Interviewer: The target is 2-hydroxy-3-oxopropionate reductase from Paenibacillus, with the sequence: MKKIGFIGLGTMGAPMASNLLKAGYQVTVYNRTASKCNPLVEEGASQANTPKEAAAGQDTVITMVSNDDSIRSVFYGTDGLQESLQSGMTVIDCSTISPDLVKELAISIQAVGAKFLDAPVTGSKPAAVDGTLVFMVGGEAAVIKAQSDLFETLGKKVLPMGPNGSGAVAKLAHNTVVGINNIALAEASP

The starting nanobody, numbered sequentially along its chain, is: QVQLVESGGGLVQAGGSLRLSCAASGSNFIALYVGWYRQAPGKERELVAAISILGVIEYADSVKGRFTISRDNAKNTVYLQMNSLKPEDTAVYYCNFDVVDPSRGDGSIYDYWGKGTPVTVSS

This is the structural model for those sequences.
């Protein structure tokens, strides 16, 4: 049974972690606000007290946090997940963060022989609950394929965008179009 | 809504060539991932070739070196140049666009499919 460390249990992360538990994955969860872990522990997750502990001994580590600062804290901070990375592990970051930070993470992760996917998502909380997210993924095709069961549990489609960083760039393009549309709708309203 | 119009299919002898086109229409959309899929009788639909918004291309192993995908962003059109055609390439070819569709208003990625264009390669 594949072991998953899941870091970040916000609006999107909590239902994603729940879907992994329902699919039979062995999930260890971490969140900065520890009480957010309680519902997932009730569903059968193990709880970690630090990102390092959440990542220790896992086959795959998933991060789903709010911004660049949160990723830096989770990854590089005291007892950060970087301290538990080993060859053979895969890190999948689903957060919306800058392409420059993604490229930096890729270098750090690959330096220890681990694999990395930048896999920001689109969809709302219902899509996260239903397991119908769309992933825009940067990384090696073989690494994406090796995670097919995980992506099928969490979403309905994986869009390979190119090397690491390409997922983050695709997410920026997506957000730009959404922003333009919202401005146009506001201007048309009386 | 995004609408897809395919063209360029038909009957061709083995060793011949065809060029498929798929034009997408709609206002203010971005196509994040665009591809050609095919479905032979009694088989599941399979990826033939795809190109991402960043220009990264994937091909099915069975068509590498014979098919070339390209896109023209100004025309919102994707092309599939099919050379050295074989009878096993006979299928209905569908284009697929995964887009951010502003007419939906929710920021989701939607996939749109063409109606398909038949390709028959005779021996």
């Amino acid at each position: 049974m594949k072991k998953i460390g899941f870091i970040g249990l916000g609006t999107m992360g909590a239902p994603m972690a729940s879907n992994l538990l329902k699919a039979g994955y062995q999930v260890t969860v971490y969140n900065r606000t520890a009480s957010k872990c309680n519902p997932l522990v009730e569903e059968g997750a193990s709880q970690a007290n630090t990102p390092k502990e959440a990542a220790a001994g896992q086959d795959t580590v998933i991060t789903m946090v709010s911004n660049d600062d949160s990723i830096r804290s989770v990854f590089y901070g005291t007892d950060g997940l970087q301290e538990s990375l080993q060859s053979g592990m895969t890190v999948i970051d689903c957060s919306t963060i800058s392409p420059d930070l993604v490229k930096e993470l890729a270098i750090s992760i690959q330096a220890v022989g681990a694999k990395f996917l930048d896999a920001p998502v689109t969809g709302s909380k219902p899509a996260a609950v239903d397991g119908t997210l769309v992933f825009m993924v940067g990384g090696e095709a073989a690494v994406i394929k090796a995670q097919s069961d995980l992506f099928e549990t969490l979403g309905k489609k994986v869009l390979p965008m190119g090397p690491n960083g390409s997922g983050a760039v695709a997410k920026l393009a997506h957000n730009t179009v959404v922003g333009i549309n919202n401005i146009a709708l506001a201007e048309a309203s009386p | 809504q995004v609408q897809l119009v395919e063209s360029g299919g038909g009957l061709v002898q083995a060793g011949g060539s065809l060029r498929l086109s798929c034009a997408a229409s709609g206002s203010n959309f971005i196509a994040l991932y665009v591809g050609w899929y095919r479905q032979a009788p009694g088989k599941e639909r399979e990826l033939v070739a795809a190109i991402s918004i960043l220009g990264v291309i994937e091909y099915a192993d069975s068509v590498k070196g014979r098919f070339t995908i390209s896109r023209d962003n100004a025309k919102n059109t994707v092309y599939l140049q099919m050379n050295s055609l074989k009878p096993e390439d006979t299928a209905v070819y569908y284009c697929n666009f995964d887009v951010v569709d502003p007419s939906r208003g929710d920021g989701s990625i939607y996939d749109y499919w063409g109606k398909g264009t038949p390709v028959t390669v005779s021996s």

Designer: All structures and changes in binding discussed here are computed predictions, unconfirmed by measurement.

Interviewer: What happens with the binder changes S52F, L54Y and N96E?

Designer: Predicted binding is sharply reduced. In CDR2, S52 hydrogen-bonds to the backbone of target M161, and L54 rests against target S166 and V169. In CDR3, N96 hydrogen-bonds to target K157. The variant cannot be placed reliably, so its contacts are unknown. Aromatic rings may crowd CDR2, but no change can be singled out. The starting design stays.

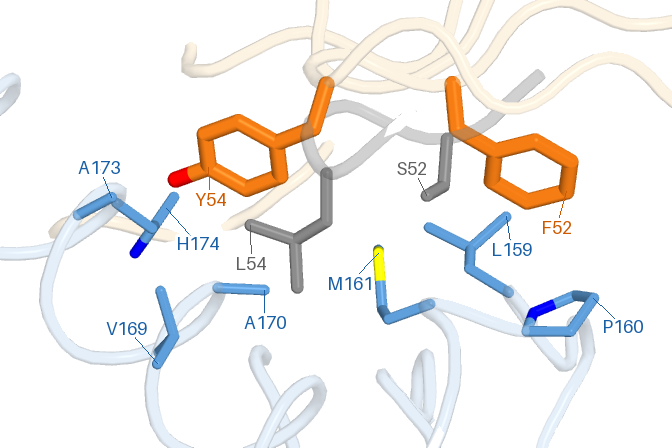
Binder changes L54Y and S52F near target M161 and V169, with old side chains gray, new ones orange and target residues blue. Throughout, dashed lines are the polar contacts of just the one model drawn; the description keeps to bonds found in a majority of the models.

Interviewer: How about Y33D, D98E and D111S?

Designer: This variant also ranks far lower, with no dependable binding arrangement. Y33 in CDR1 covers target L159 and P160, a nonpolar surface that a small, charged aspartate should suit poorly. In CDR3, D98 forms a salt bridge with target K157, which D111 only grazes. Glutamate keeps the charge at 98 but alters its reach.

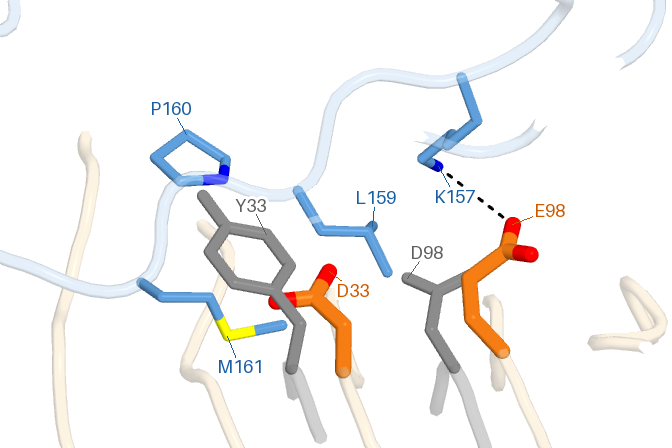
Binder changes D98E and Y33D near target K157, L159 and P160.

Interviewer: And S52N, I53L and P102L?

Designer: They are predicted to boost binding greatly, and this variant becomes the running best. N52 hydrogen-bonds to the backbone of both target P160 and M161, where serine reached only M161. L53 settles against M161, which isoleucine merely brushed. In CDR3, L102 keeps the contact with target N181 and adds a hydrogen bond from its backbone, plausibly because it has the NH that proline lacks. These gains seem to outweigh some lost packing elsewhere in CDR3, though the credit cannot be divided.

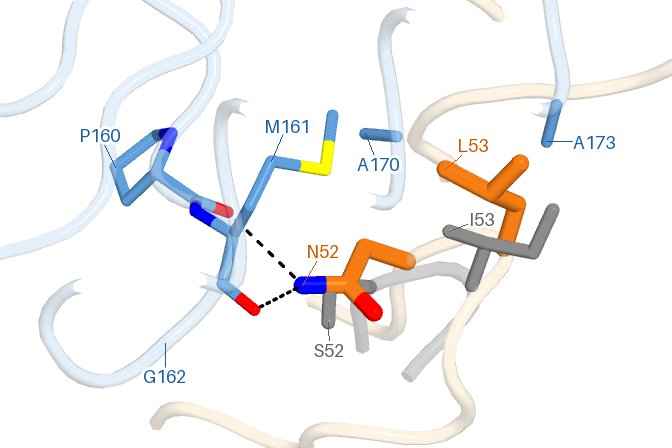
Binder changes S52N and I53L near target P160, M161 and A170.

Interviewer: What do R104L and S108G do?

Designer: Predicted binding is essentially unchanged. Neither CDR3 position touches the target consistently, before or after. Binder I109 regains contact with target L159, to no evident benefit, and the changes are not kept.

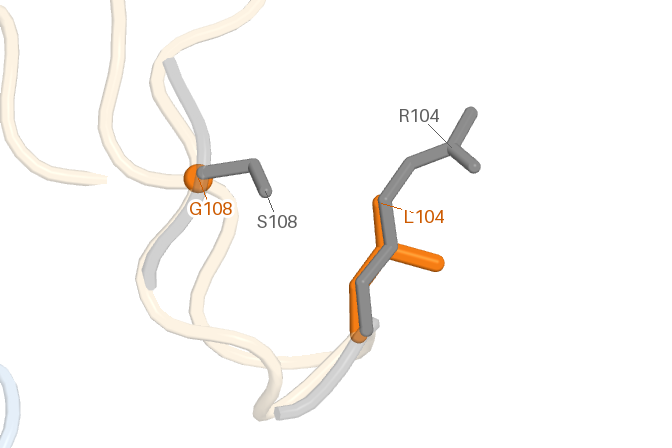
Binder changes S108G and R104L, with no target residue close enough to draw.

Interviewer: What about N52T with R104A?

Designer: That is a poorer predicted binder, so the running best stands. T52 still touches target M161 but loses the hydrogen bonds to the target backbone, perhaps because its hydroxyl cannot reach as far as an amide. Binder L53 and L54 lose contact with target M161 and S166, respectively. Position 104 stays clear of the target, and a new salt bridge from binder D111 to target K157 apparently does not compensate.

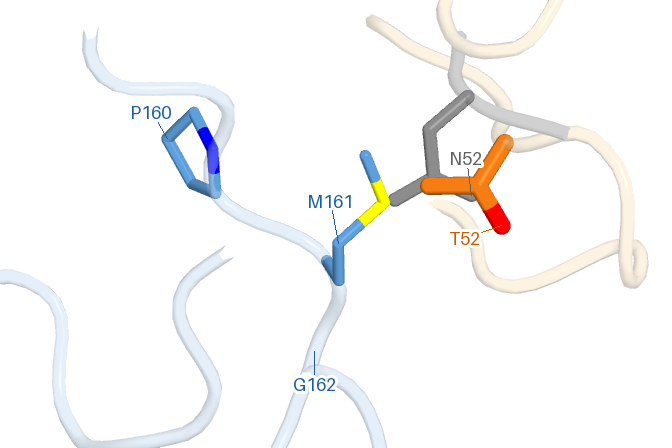
Binder change N52T near target P160, M161 and G162.

Interviewer: How do V34E, I57L and S108G fare?

Designer: They are predicted to be neutral and are set aside. These positions lie in CDR1, CDR2 and CDR3, respectively, and none has a lasting target contact in either form. Binder L32 picks up target L159 while L53 lets go of target M161, which may be an even trade.

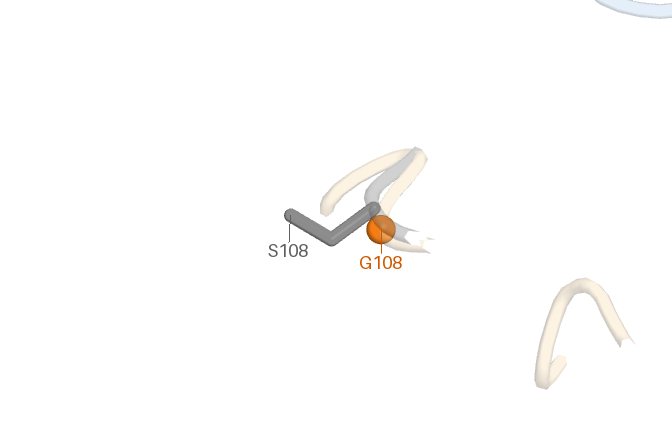
Binder change S108G, with no target residue near enough to show.

Interviewer: And D98Q, L102Q and D111Y, all in CDR3?

Designer: This set is predicted to be strongly deleterious, and its position on the target is uncertain. Neutral glutamine cannot reproduce D98's salt bridge with target K157. Q102 makes the side chain beside target N181 polar, and Y111 adds bulk where aspartate skimmed K157. The lost charge pair is a plausible cause, but is not isolated.

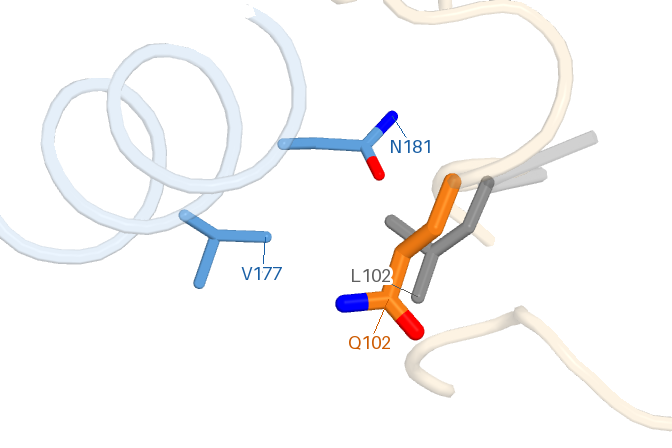
Binder change L102Q near target V177 and N181, with the variant laid onto the earlier design's pose.

Interviewer: What comes of N52Y, E58Y and G107T?

Designer: The variant ranks much lower, and no trustworthy complex emerges. Tyrosine replaces the compact amide at 52 that bonds to the target backbone. E58 in CDR2 has only a glancing contact with target P160. G107 in CDR3 hydrogen-bonds through its backbone to target H174, and a branched threonine could disturb that close approach.

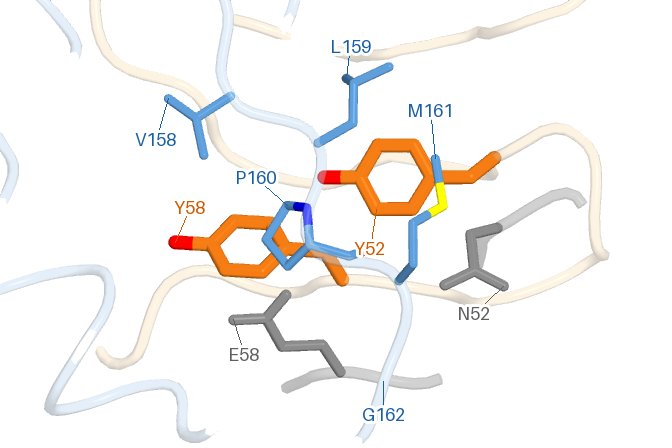
Binder changes N52Y and E58Y near target P160 and M161.

Interviewer: What if N52T comes with L53I and V56D?

Designer: Predicted binding is about the same, and the running best is retained. T52 again loses the hydrogen bonds, I53 drops away from target M161, and D56 lies against target M161 and G162 as valine did. The contacts do not explain why these losses cost nothing apparent. They do caution against treating N52's bonds as essential, or blaming N52T alone for the earlier decline.

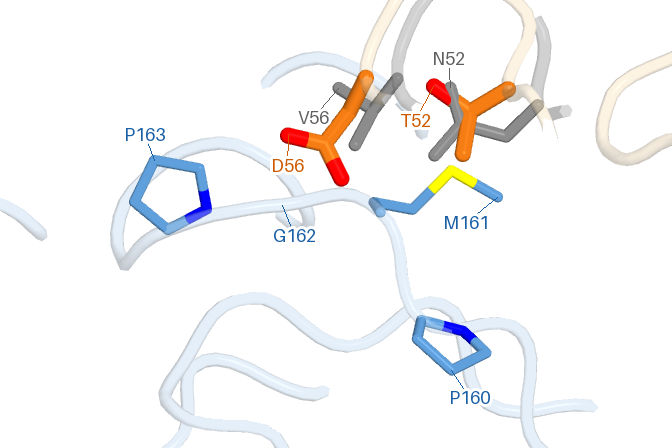
Binder changes N52T and V56D near target P160, M161 and G162.

Interviewer: How about L54Q, V56I and G107T?

Designer: Together they are predicted to diminish binding severely, leaving no reliable placement. Q54 puts a polar amide where leucine met target S166 and V169, and I56 enlarges the side chain beside target M161 and G162. G107T has now appeared in two steep declines, which makes it a suspect, though both included other changes.

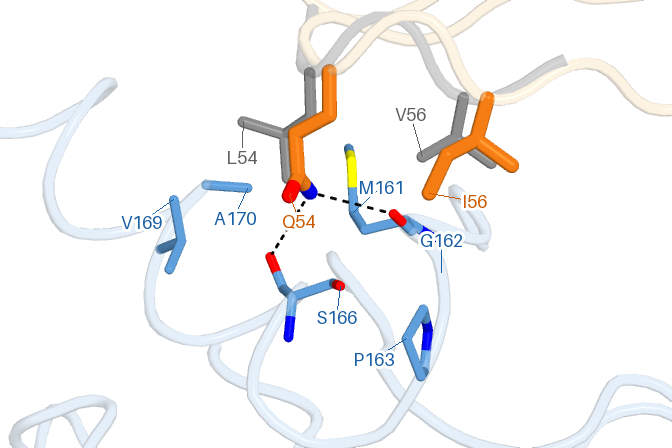
Binder changes L54Q and V56I near target G162, S166 and V169.

Interviewer: And I30F with S108G?

Designer: Predicted binding is improved, and both changes enter the running best. F30 in CDR1 leans on target V177 as isoleucine did, and its broader ring may cover that nonpolar helix residue better. G108 stays out of contact, while binder L32 gains target L159. Since S108G appeared in two neutral variants, F30 is the likelier contributor, but it is never tried alone.

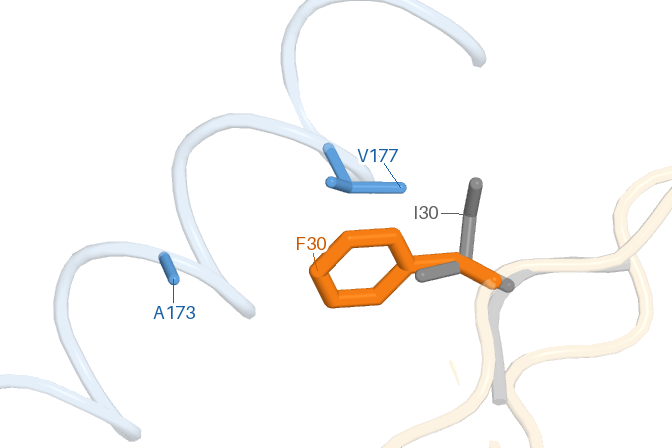
Binder change I30F near target A173 and V177.

Interviewer: What is the effect of L32Q, L53I and G107Y?

Designer: This is a far poorer predicted binder. Y107 looks productive: it keeps the backbone bond to target H174, lies against V178, and hydrogen-bonds to N181 and N182. But Q32 exchanges leucine's nonpolar contact with target L159 for faint touches, and I53 leaves target M161. Binder V56 also loses target G162, and L102 loses its bond to N181. The ring may gain its contacts by displacing the rest of the binder, or the other changes may do the harm.

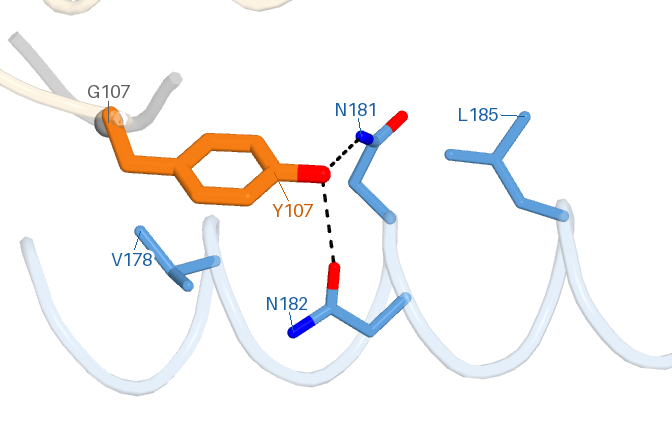
Binder change G107Y near target V178, N181 and N182.

Interviewer: What about N52F, V56I and N96E?

Designer: Predicted binding is heavily reduced, and the binding geometry is unresolved. F52 cannot make asparagine's side-chain hydrogen bonds, I56 adds bulk by target G162, and E96 replaces a residue now only marginally touching target K157. Every variant with a ring at 52 fares this way, suggesting limited room, although V56I and N96E also recur in steep declines.

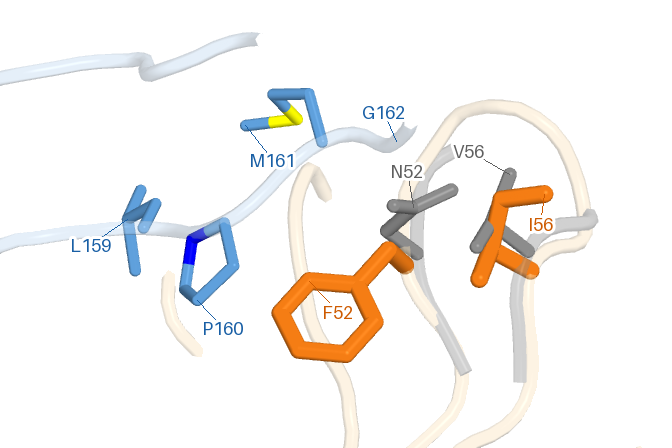
Binder changes N52F and V56I near target P160, M161 and G162.

Interviewer: And F30N, L53V and D98T?

Designer: These rank far lower too. N30 still meets target V177, but with a small polar group in place of a hydrophobic ring. The shorter V53 hardly reaches target M161. T98 keeps contact with target L159, but its salt bridge to K157 becomes an uncharged hydrogen bond. Each is plausibly a weaker version of the earlier interaction, and a new contact between binder V100 and target H174 does not rescue them.

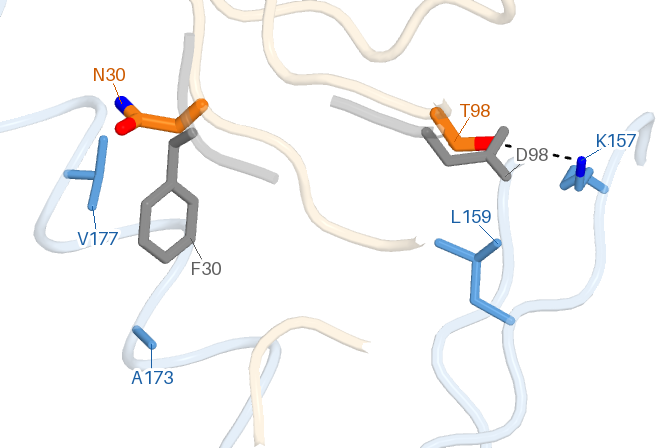
Binder changes D98T and F30N near target K157, L159 and V177.

Interviewer: How do V34E, I57L and R104L do together?

Designer: They are predicted to be beneficial, and all three join the running best. None makes a persistent target contact before or after, and each appeared earlier in a neutral variant. The contacts do not explain the gain, though an indirect effect on loop shape is possible.

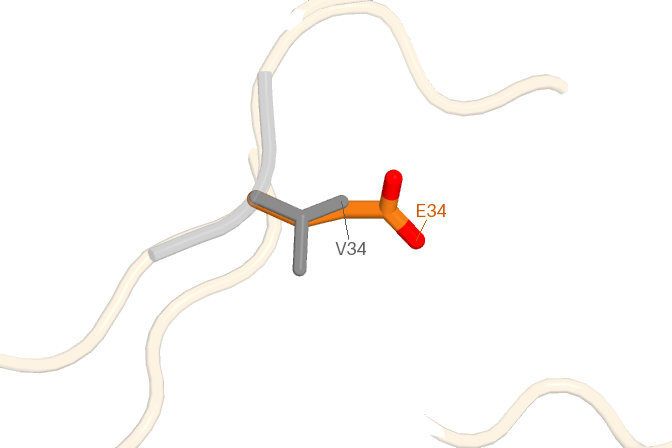
Binder change V34E, with no target residue within drawing range.

Interviewer: What about E58K, L102M and G105H?

Designer: That variant ranks lower and is not kept. M102 retains the backbone bond to target N181 and also reaches V177. H105 in CDR3 hydrogen-bonds to N181 and rests against target L185, both of which glycine only skirted. K58 reverses a charge and loses a faint contact with target P160. The added contacts do not account for the decline; the charge reversal or the loss of a flexible glycine might.

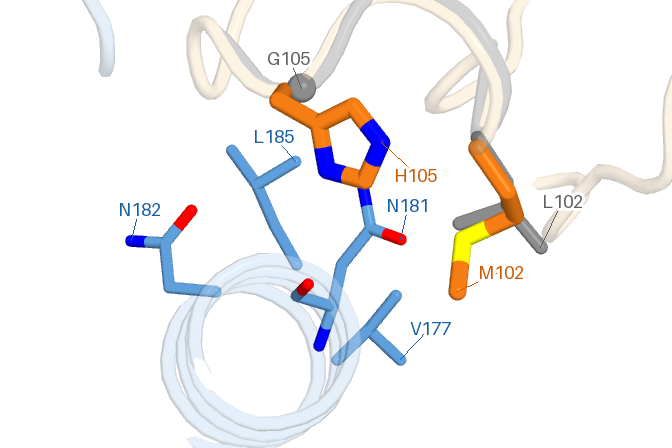
Binder changes G105H and L102M near target V177, N181 and L185.

Interviewer: Which design is best overall?

Designer: The one carrying I30F, V34E, S52N, I53L, I57L, P102L, R104L and S108G. It is a far better predicted binder than the start, with moderate confidence in its modelled interface. Its sequence is: QVQLVESGGGLVQAGGSLRLSCAASGSNFFALYEGWYRQAPGKERELVAAINLLGVLEYADSVKGRFTISRDNAKNTVYLQMNSLKPEDTAVYYCNFDVVDLSLGDGGIYDYWGKGTPVTVSS

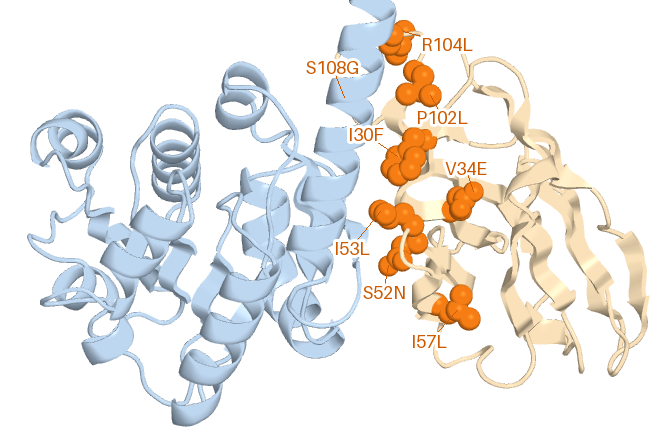
The whole final complex, with the target pale blue, the binder pale orange and side chains that differ from the start as orange spheres.

Interviewer: What does this target want from a binder?

Designer: Along the target's strand and loop from K157 to G162, the predictions favor an aspartate at binder position 98 to pair with K157, and hydrophobic L32 and Y33 over L159. They also favor a compact, polar N52 for the P160 and M161 backbone, with leucine at 53 against M161 and A170. Position 56 appears to accept valine or aspartate.

On the target's helical surface, they favor nonpolar side chains: binder L54 by V169, F30 on V177, and I109 against H174 and nearby T122 and V134. The backbones of binder G107 and L102 supply hydrogen bonds to target H174 and N181.

The predictions argue against rings at 52, replacing D98 or G107, and polar residues at 30, 32 or 54, though all that evidence comes from combined changes. Extra contacts around target N181 appear to offer little unless the rest of the interface is preserved.